Side chains at the interface of a minibinder and a DUF2171 protein

Our starting design was a minibinder of 84 residues, modelled with its fourth strand lying against a strand of its target, a DUF2171 domain-containing protein from an Actinomycetes bacterium. Every structure and binding effect here is a prediction, and none is an experimental finding.

The target: MLIEHGWVAVGRDGAELGKVAEVVGDSGSDIFNGLSISHGLLRSKRYVPAELVGTITEGRIELDLDADSFAALDDYDESPQA

The starting design: GPIWRVILRRILRLGDKGVVTVSAFEREEENFTRVRVYAEYRGRTLKLFAYLVSHEKIEEFKRRIESEEFAEEILRRVRRKLAQ

Co-folded model of the target and the binder:
């Protein structure tokens, strides 16, 4: 399974938090340490580390975050883990 | 609950500051395998890395974490954590 741009990312309560913009990893989309999630009208991006990524199914990714916790994440410029 | 399985145990020398014991764990999920890497140093547990790895790449990834190149990355990460 390959994660694609535009997949919906939902929080703990099932509410949409944003959409996948980028799979962040050392060697591409097959091995990753986090996800860049776009949100809002300007498609701002936040980095979600793999610890907070739950179930991944086609088109849908569950994040172990509520909306407040997601809003507190750093903006994504580059992988914080690199 | 989900089952974590040990896939790596190593002892690495941290210069002249003693040794670190490194453990890596995997948990298989429907579409990916989770990997977490920890170090124990003088009674402290350090969270070093977390990954999600496709089922197609998990065996290649396991060989990578056993490599000397990854051991050097582990030691760099331990040094950063201890400096915090």
């Amino acid at each position: 399974m390959l994660i694609e741009h535009g997949w919906v990312a939902v929080g703990r309560d099932g509410a949409e938090l944003g959409k996948v913009a980028e799979v962040v990893g050392d060697s591409g989309s097959d091995i990753f340490n986090g996800l860049s999630i776009s949100h809002g009208l300007l498609r701002s991006k936040r980095y979600v580390p793999a610890e907070l990524v739950g179930t991944i199914t086609e088109g849908r990714i569950e994040l172990d975050l509520d909306a407040d916790s997601f809003a507190a994440l750093d903006d994504y410029d580059e992988s914080p883990q690199a | 609950g989900p089952i974590w399985r040990v896939i790596l145990r190593r002892i690495l020398r941290l210069g002249d500051k003693g040794v670190v014991t490194v453990s890596a764990f995997e948990r298989e999920e429907e579409n990916f395998t989770r990997v977490r890497v920890y170090a124990e140093y003088r009674g402290r547990t350090l969270k070093l890395f977390a990954y999600l790895v496709s089922h197609e790449k998990i065996e290649e990834f396991k060989r990578r974490i056993e490599s000397e190149e990854f051991a050097e990355e582990i030691l760099r990460r331990v040094r950063r954590k201890l400096a915090q």

Backbone hydrogen bonds joined binder Leu52 to target Phe32, and binder Ser54 to target Asp30. The binder had its own Phe32, which shared a hydrophobic patch of the target with Leu52, while the binder's first helix covered target Ile31. A script chose the swaps, making each variant from the best design so far, which we will call the template. All swaps were in the binder.

The first variant combined Phe32Tyr and Leu52Ser. Binder Phe32, in a loop, had rested against target Ile3, Phe32 and Ile56, and Leu52 against target Phe32, Ala50 and Val53. Judged against the template, the variant's predicted hold was far looser. It could not be placed reliably on the target. Both swaps brought hydroxyls to a greasy surface, and serine also removed bulk, but their effects could not be separated.

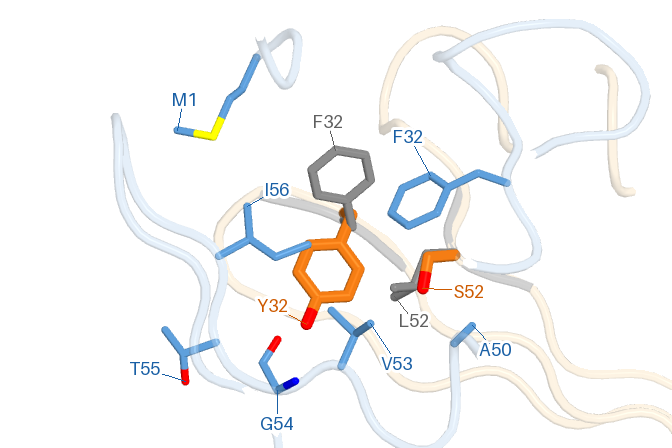
Leu52Ser and Phe32Tyr laid onto the earlier design's pose, with old side chains gray, new ones orange, and target residues including Phe32, Val53 and Ile56 blue. Each close-up shows one of several predicted models, with close polar atoms joined by dashes; a bond that most other predictions lack is treated as absent in the text.

Next, Phe32Lys replaced the same ring, and Ser54Gly removed a loop side chain that had touched target Asp30. Upon these swaps, the complex was predicted to form far less readily, and no clear binding arrangement emerged. Burying lysine's charge would probably be costly, and glycine may have loosened the loop.

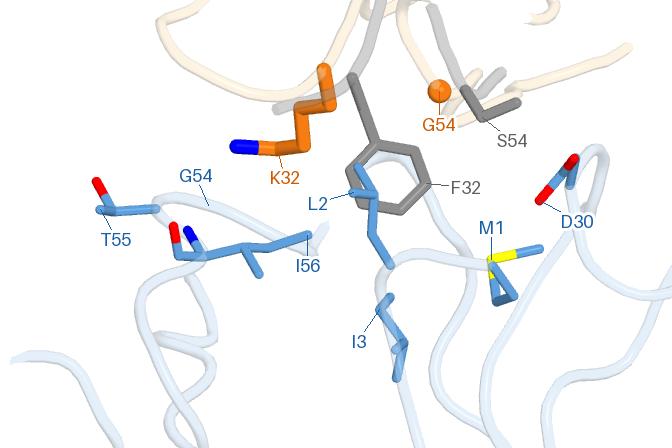
Phe32Lys and Ser54Gly, with target Ile3, Asp30 and Ile56.

Leu52Val and Val53Pro changed neighbours on the fourth strand, the leucine in the hydrophobic patch and the valine that met target Ile31. The modelled interaction lost a great deal of strength against the template, leaving the binder's position uncertain. Proline may have distorted the paired strand, and valine may have fallen short of leucine's reach.

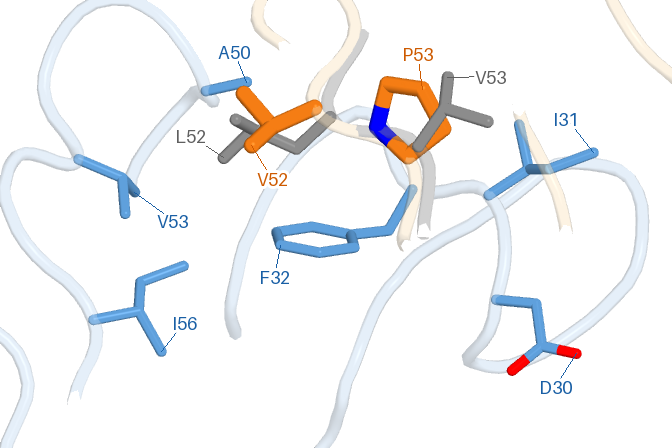
Leu52Val and Val53Pro laid onto the earlier pose, near target Ile31, Phe32 and Val53.

Glu29Ser and Arg36Asp altered a loop residue that had grazed target Gly54 and a third-strand residue that had grazed target Glu51. The pair left the design a far weaker binder in the prediction, without a dependable placement. Such light contacts explained little, although a negative charge in place of a positive one might have repelled target Glu51.

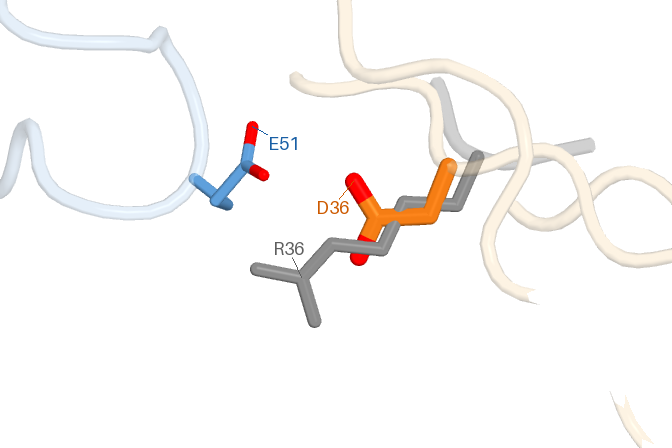
Arg36Asp beside target Glu51.

Leu52Asp, on its own, replaced the leucine lying against target Phe32, Ala50 and Val53. Compared with the template, its computed hold was much looser, and no contacts could be assigned with confidence. Aspartate resembles leucine in outline, but its carboxylate would presumably have had to shed water to sit among nonpolar groups.

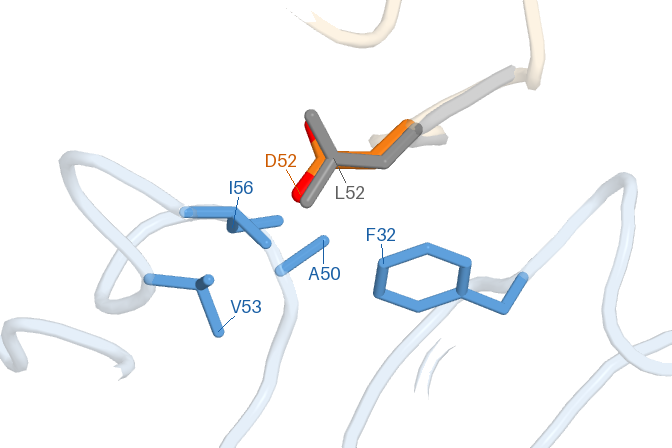
Leu52Asp laid onto the earlier pose, with target Phe32, Ala50, Val53 and Ile56.

Phe32Gln put an amide where the binder's ring had met target Ile3, Phe32 and Ile56. With this swap, the complex was expected to form much less readily. Its geometry was unresolved, but a flexible, polar side chain was probably a poor substitute for a broad hydrophobic face.

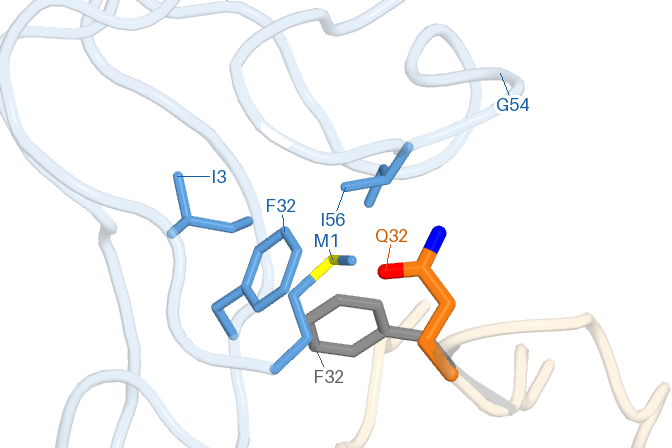
Phe32Gln laid onto the earlier pose, with target Ile3, Phe32 and Ile56.

Asn31Ala and Val53Ala shortened two side chains. Binder Asn31, in a loop, had touched target Met1 and hydrogen-bonded to the backbone of target Ile56, while binder Val53 had leaned on target Ile31. The predicted interaction gained strength, and this variant became the template. The alanines still met target Met1 and Ile31, the hydrogen bond was gone, and binder Tyr51 now reached target Asn33. Smaller side chains may have let the surfaces settle together, though neither swap could be credited alone.

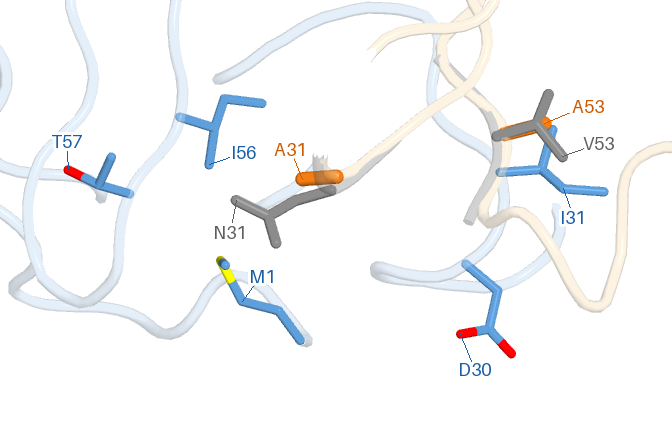
Asn31Ala and Val53Ala, with target Met1, Ile31 and Ile56.

On that template, Phe32Tyr added a hydroxyl to the ring facing target Ile3, Phe32 and Ile56. The swap left a weaker predicted binder and was dropped. Tyrosine kept those partners, added target Leu2, and hydrogen-bonded to the backbones of target Ile3 and Ser29. These contacts did not explain the loss, though burying a hydroxyl has a cost that new bonds may not repay.

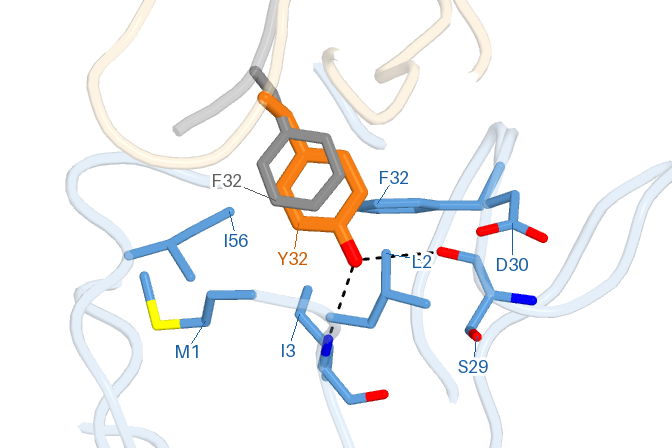
Phe32Tyr, with target Leu2, Ile3, Ser29, Phe32 and Ile56.

Thr21Arg came with Ala50Glu. Binder Thr21, on the second strand, had made no lasting contact with the target, and binder Ala50, on the fourth, had touched target Glu51. Judged against the template, the modelled hold was firmer, and both swaps were carried forward. Arg21 found no regular partner either, while Glu50 lay against target Ala50 and Glu51, close to the latter's negative charge. Extra packing may have outweighed repulsion, or the arginine may have helped indirectly, since the target is acidic overall.

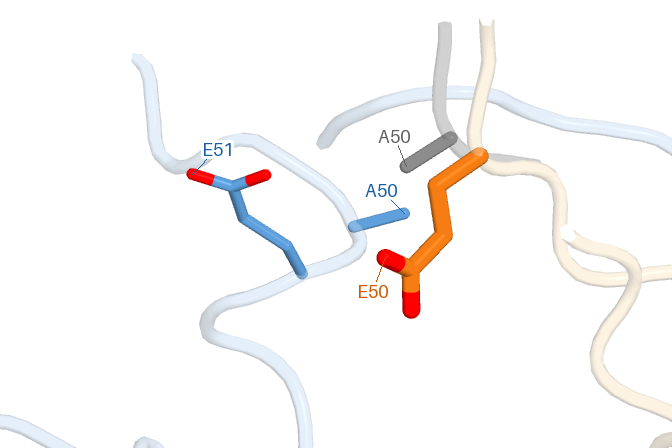
Ala50Glu beside target Ala50 and Glu51.

Then came Ala31Arg and Arg34Asn. Binder Ala31 had touched target Met1, and Arg34 had reached from the third strand to hydrogen-bond with the backbone at target Ala50 and Val53. Upon these swaps, the complex was computed to form far less readily, with no trustworthy arrangement. Asparagine was probably too short for those bonds, and the new arginine may have crowded the loop.

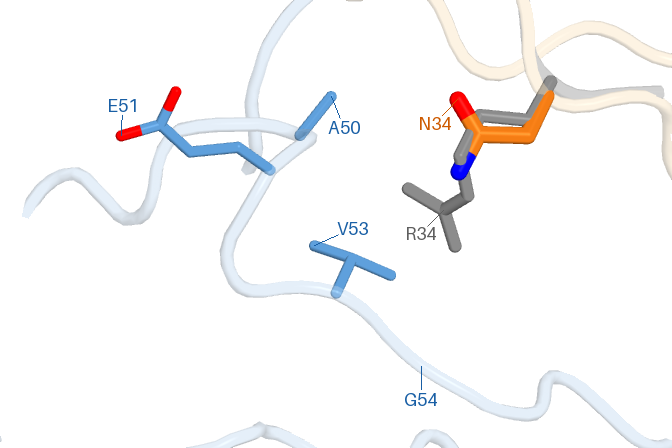
Arg34Asn laid onto the earlier pose, with target Ala50, Glu51, Val53 and Gly54.

Phe32Met and Glu56His exchanged the ring in the hydrophobic patch and a loop residue that had only brushed target Met1. The predicted interaction lost strength against the template. Methionine kept target Phe32 and Ile56 but missed Ile3, and histidine skimmed target Asp30. A flexible hydrophobic chain seemed to do part of the ring's job, although histidine's share in the result was unknown.

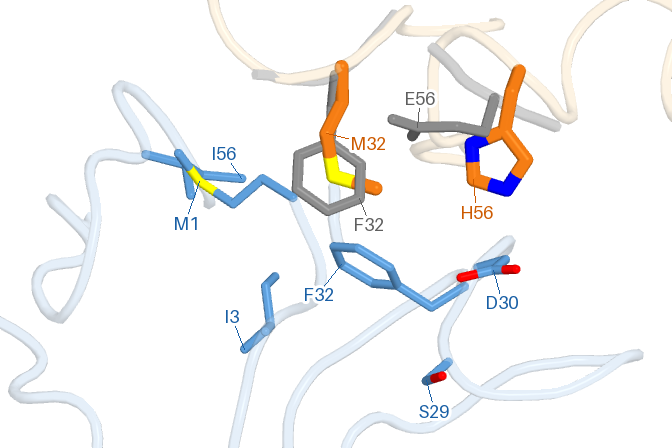
Phe32Met and Glu56His, with target Met1, Ile3, Asp30, Phe32 and Ile56.

Phe61Ile took us to the binder's first helix, where the ring had rested on target Ile31. It left the design a far weaker binder in the model. Isoleucine still touched target Ile31, and binder Glu60 now did too. The mere presence of a contact therefore said little; perhaps the smaller, branched side chain covered the site less well or suited the helix less.

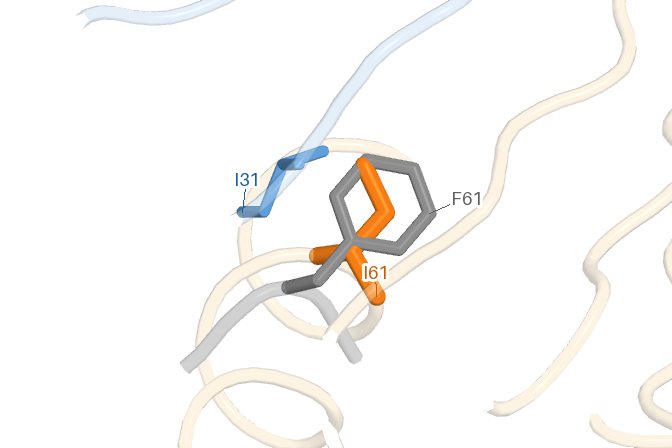
Phe61Ile beside target Ile31.

Arg34Glu reversed the charge of the side chain bonded to the backbone of target Ala50 and Val53. Relative to the template, the expected hold was far looser, and the binder found no convincing position. Glutamate cannot donate hydrogen bonds to backbone carbonyls as arginine does, and nearby target Glu51 may have repelled it.

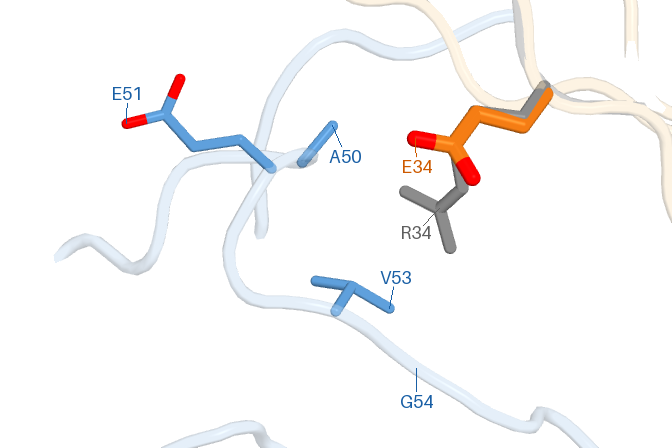
Arg34Glu laid onto the earlier pose, with target Ala50, Glu51, Val53 and Gly54.

Phe32Tyr then came up on the template carrying Arg21 and Glu50, where the ring still met target Ile3, Phe32 and Ile56. Upon this swap, the complex was predicted to form far more readily, and the variant became the template. Tyrosine again added target Leu2 and bonds to the backbones of target Ile3 and Ser29. Elsewhere, binder Ser54 gained a hydrogen bond to target Asp30, and binder Ala31 left target Met1. The same swap had hurt before Arg21 and Glu50 arrived, so one or both may have shifted the fit enough for the hydroxyl to pay its way.

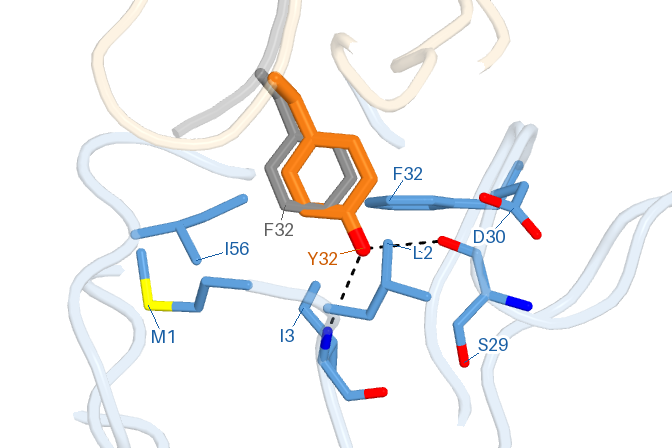
Phe32Tyr, with target Leu2, Ile3, Ser29, Asp30, Phe32 and Ile56.

Ala31Asn was paired with Leu52Met. By now, binder Ala31 sat against target Ile56, and Leu52 against target Phe32 and Val53. The computed interaction lost strength against the template. Asparagine recovered target Met1 and its bond to the target Ile56 backbone. Methionine kept both the backbone bond and the packing with target Phe32, but lost target Val53. Either that gap or the bulkier loop residue could have been responsible.

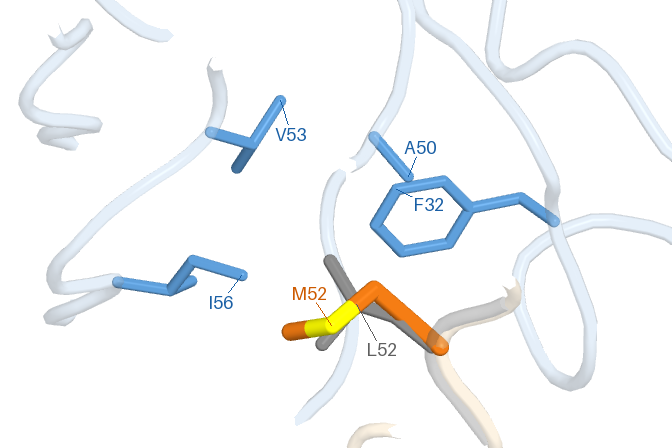
Leu52Met, with target Phe32, Ala50, Val53 and Ile56.

Leu52Val and Lys57Phe replaced that same leucine and a first-helix lysine that had lain across target Asp30 and Ile31. Together they left a much weaker predicted binder whose placement was unclear. Valine may have underfilled the patch, and phenylalanine removed a positive charge that probably suited the target's aspartate.

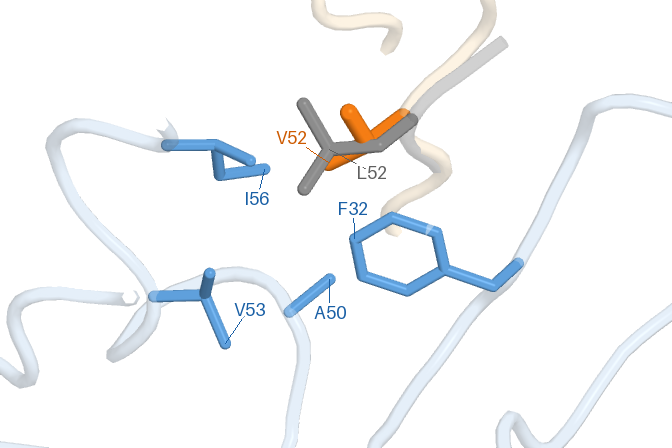
Leu52Val, with target Phe32, Ala50, Val53 and Ile56.

Lys47Ala trimmed a fourth-strand residue that had made only glancing contact with target Glu51. Judged against the template, the predicted hold was far looser. Alanine had no persistent contact with the target. So small a change in contacts did not account for the result, though the lysine might have offset the neighbouring charges of binder Glu50 and target Glu51.

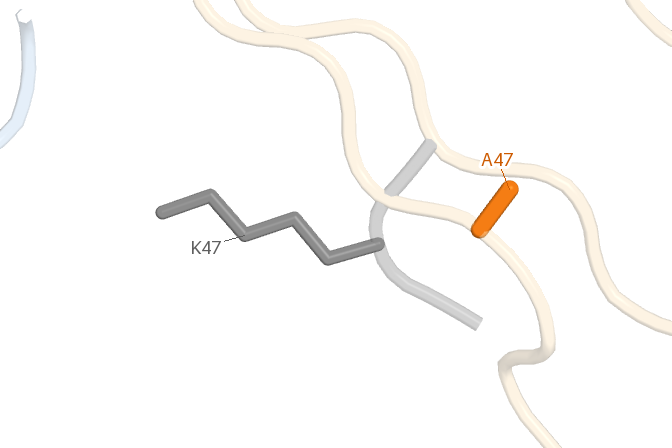
Lys47Ala, with the old binder laid onto the new pose and no target residue near enough to draw.

Tyr32Phe and Ser54Asn changed the tyrosine bonded to target Ile3 and Ser29 and the serine bonded to target Asp30. With these swaps, the modelled complex formed far less readily. Phenylalanine lost the hydroxyl's bonds and the contact with target Leu2. Asparagine kept the backbone pairing with target Asp30 but traded the additional bond for one to the backbone of target Met1, which binder Ala31 touched again. The two hydroxyls may have worked together to secure this target loop.

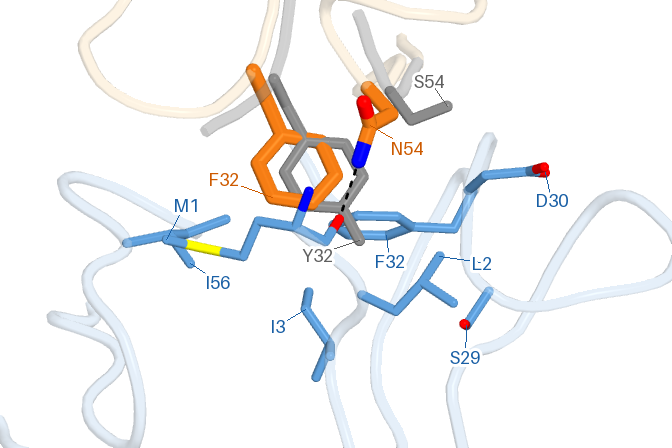
Tyr32Phe and Ser54Asn, with target Met1, Ile3, Ser29 and Asp30.

Phe61Ile was also tried on the Tyr32 template, again replacing the ring over target Ile31. The predicted interaction lost much of its strength. Isoleucine maintained that contact, but binder Tyr51 parted from target Asn33. A large loss on two templates suggested that the ring's size or shape mattered here.

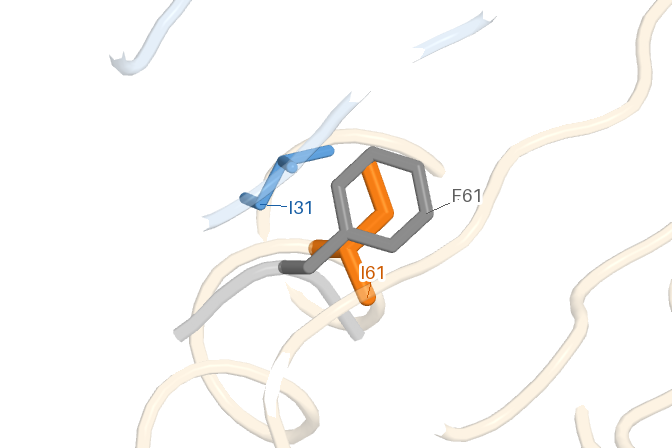
Phe61Ile next to target Ile31.

The best design overall was thus the template carrying Thr21Arg, Asn31Ala, Phe32Tyr, Ala50Glu and Val53Ala. It was predicted to bind far better than the starting design, and its interface was modelled with confidence.

Its sequence: GPIWRVILRRILRLGDKGVVRVSAFEREEEAYTRVRVYAEYRGRTLKLFEYLASHEKIEEFKRRIESEEFAEEILRRVRRKLAQ

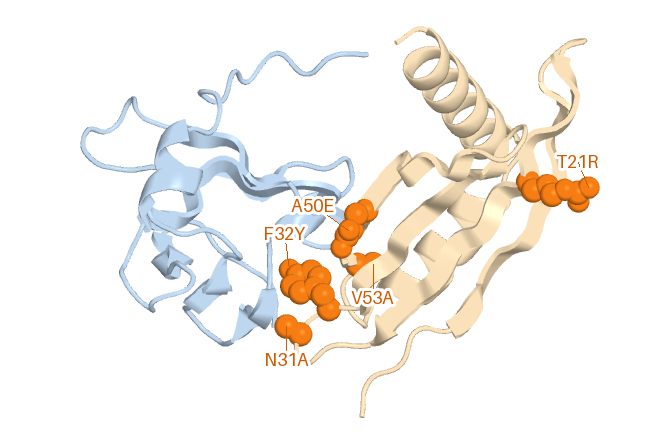
The whole final complex, with the target pale blue, the binder pale orange, and side chains that differ from the start as orange spheres.

So what did this target want? The predictions favored a binder that paired its backbone with target Phe32 and Asp30 and covered the hydrophobic surface alongside. That meant leucine at binder position 52, an aromatic ring at 32, and phenylalanine over isoleucine at 61. Tyrosine was the better ring at 32 only once Arg21 and Glu50 were present, and alanines at binder positions 31 and 53 were favored as a pair.

Around that centre, the predictions favored binder Arg34 for reaching the target backbone and Lys47 near target Glu51. The best design also kept binder Ser54 and Lys57 by target Asp30, though neither was changed alone, and an untested salt bridge from binder Arg64 to target Asp26. The changes to avoid, by these predictions, were charged or small polar side chains in the hydrophobic patch and the removal of positive charges facing this acidic target, even where they seemed hardly to touch it.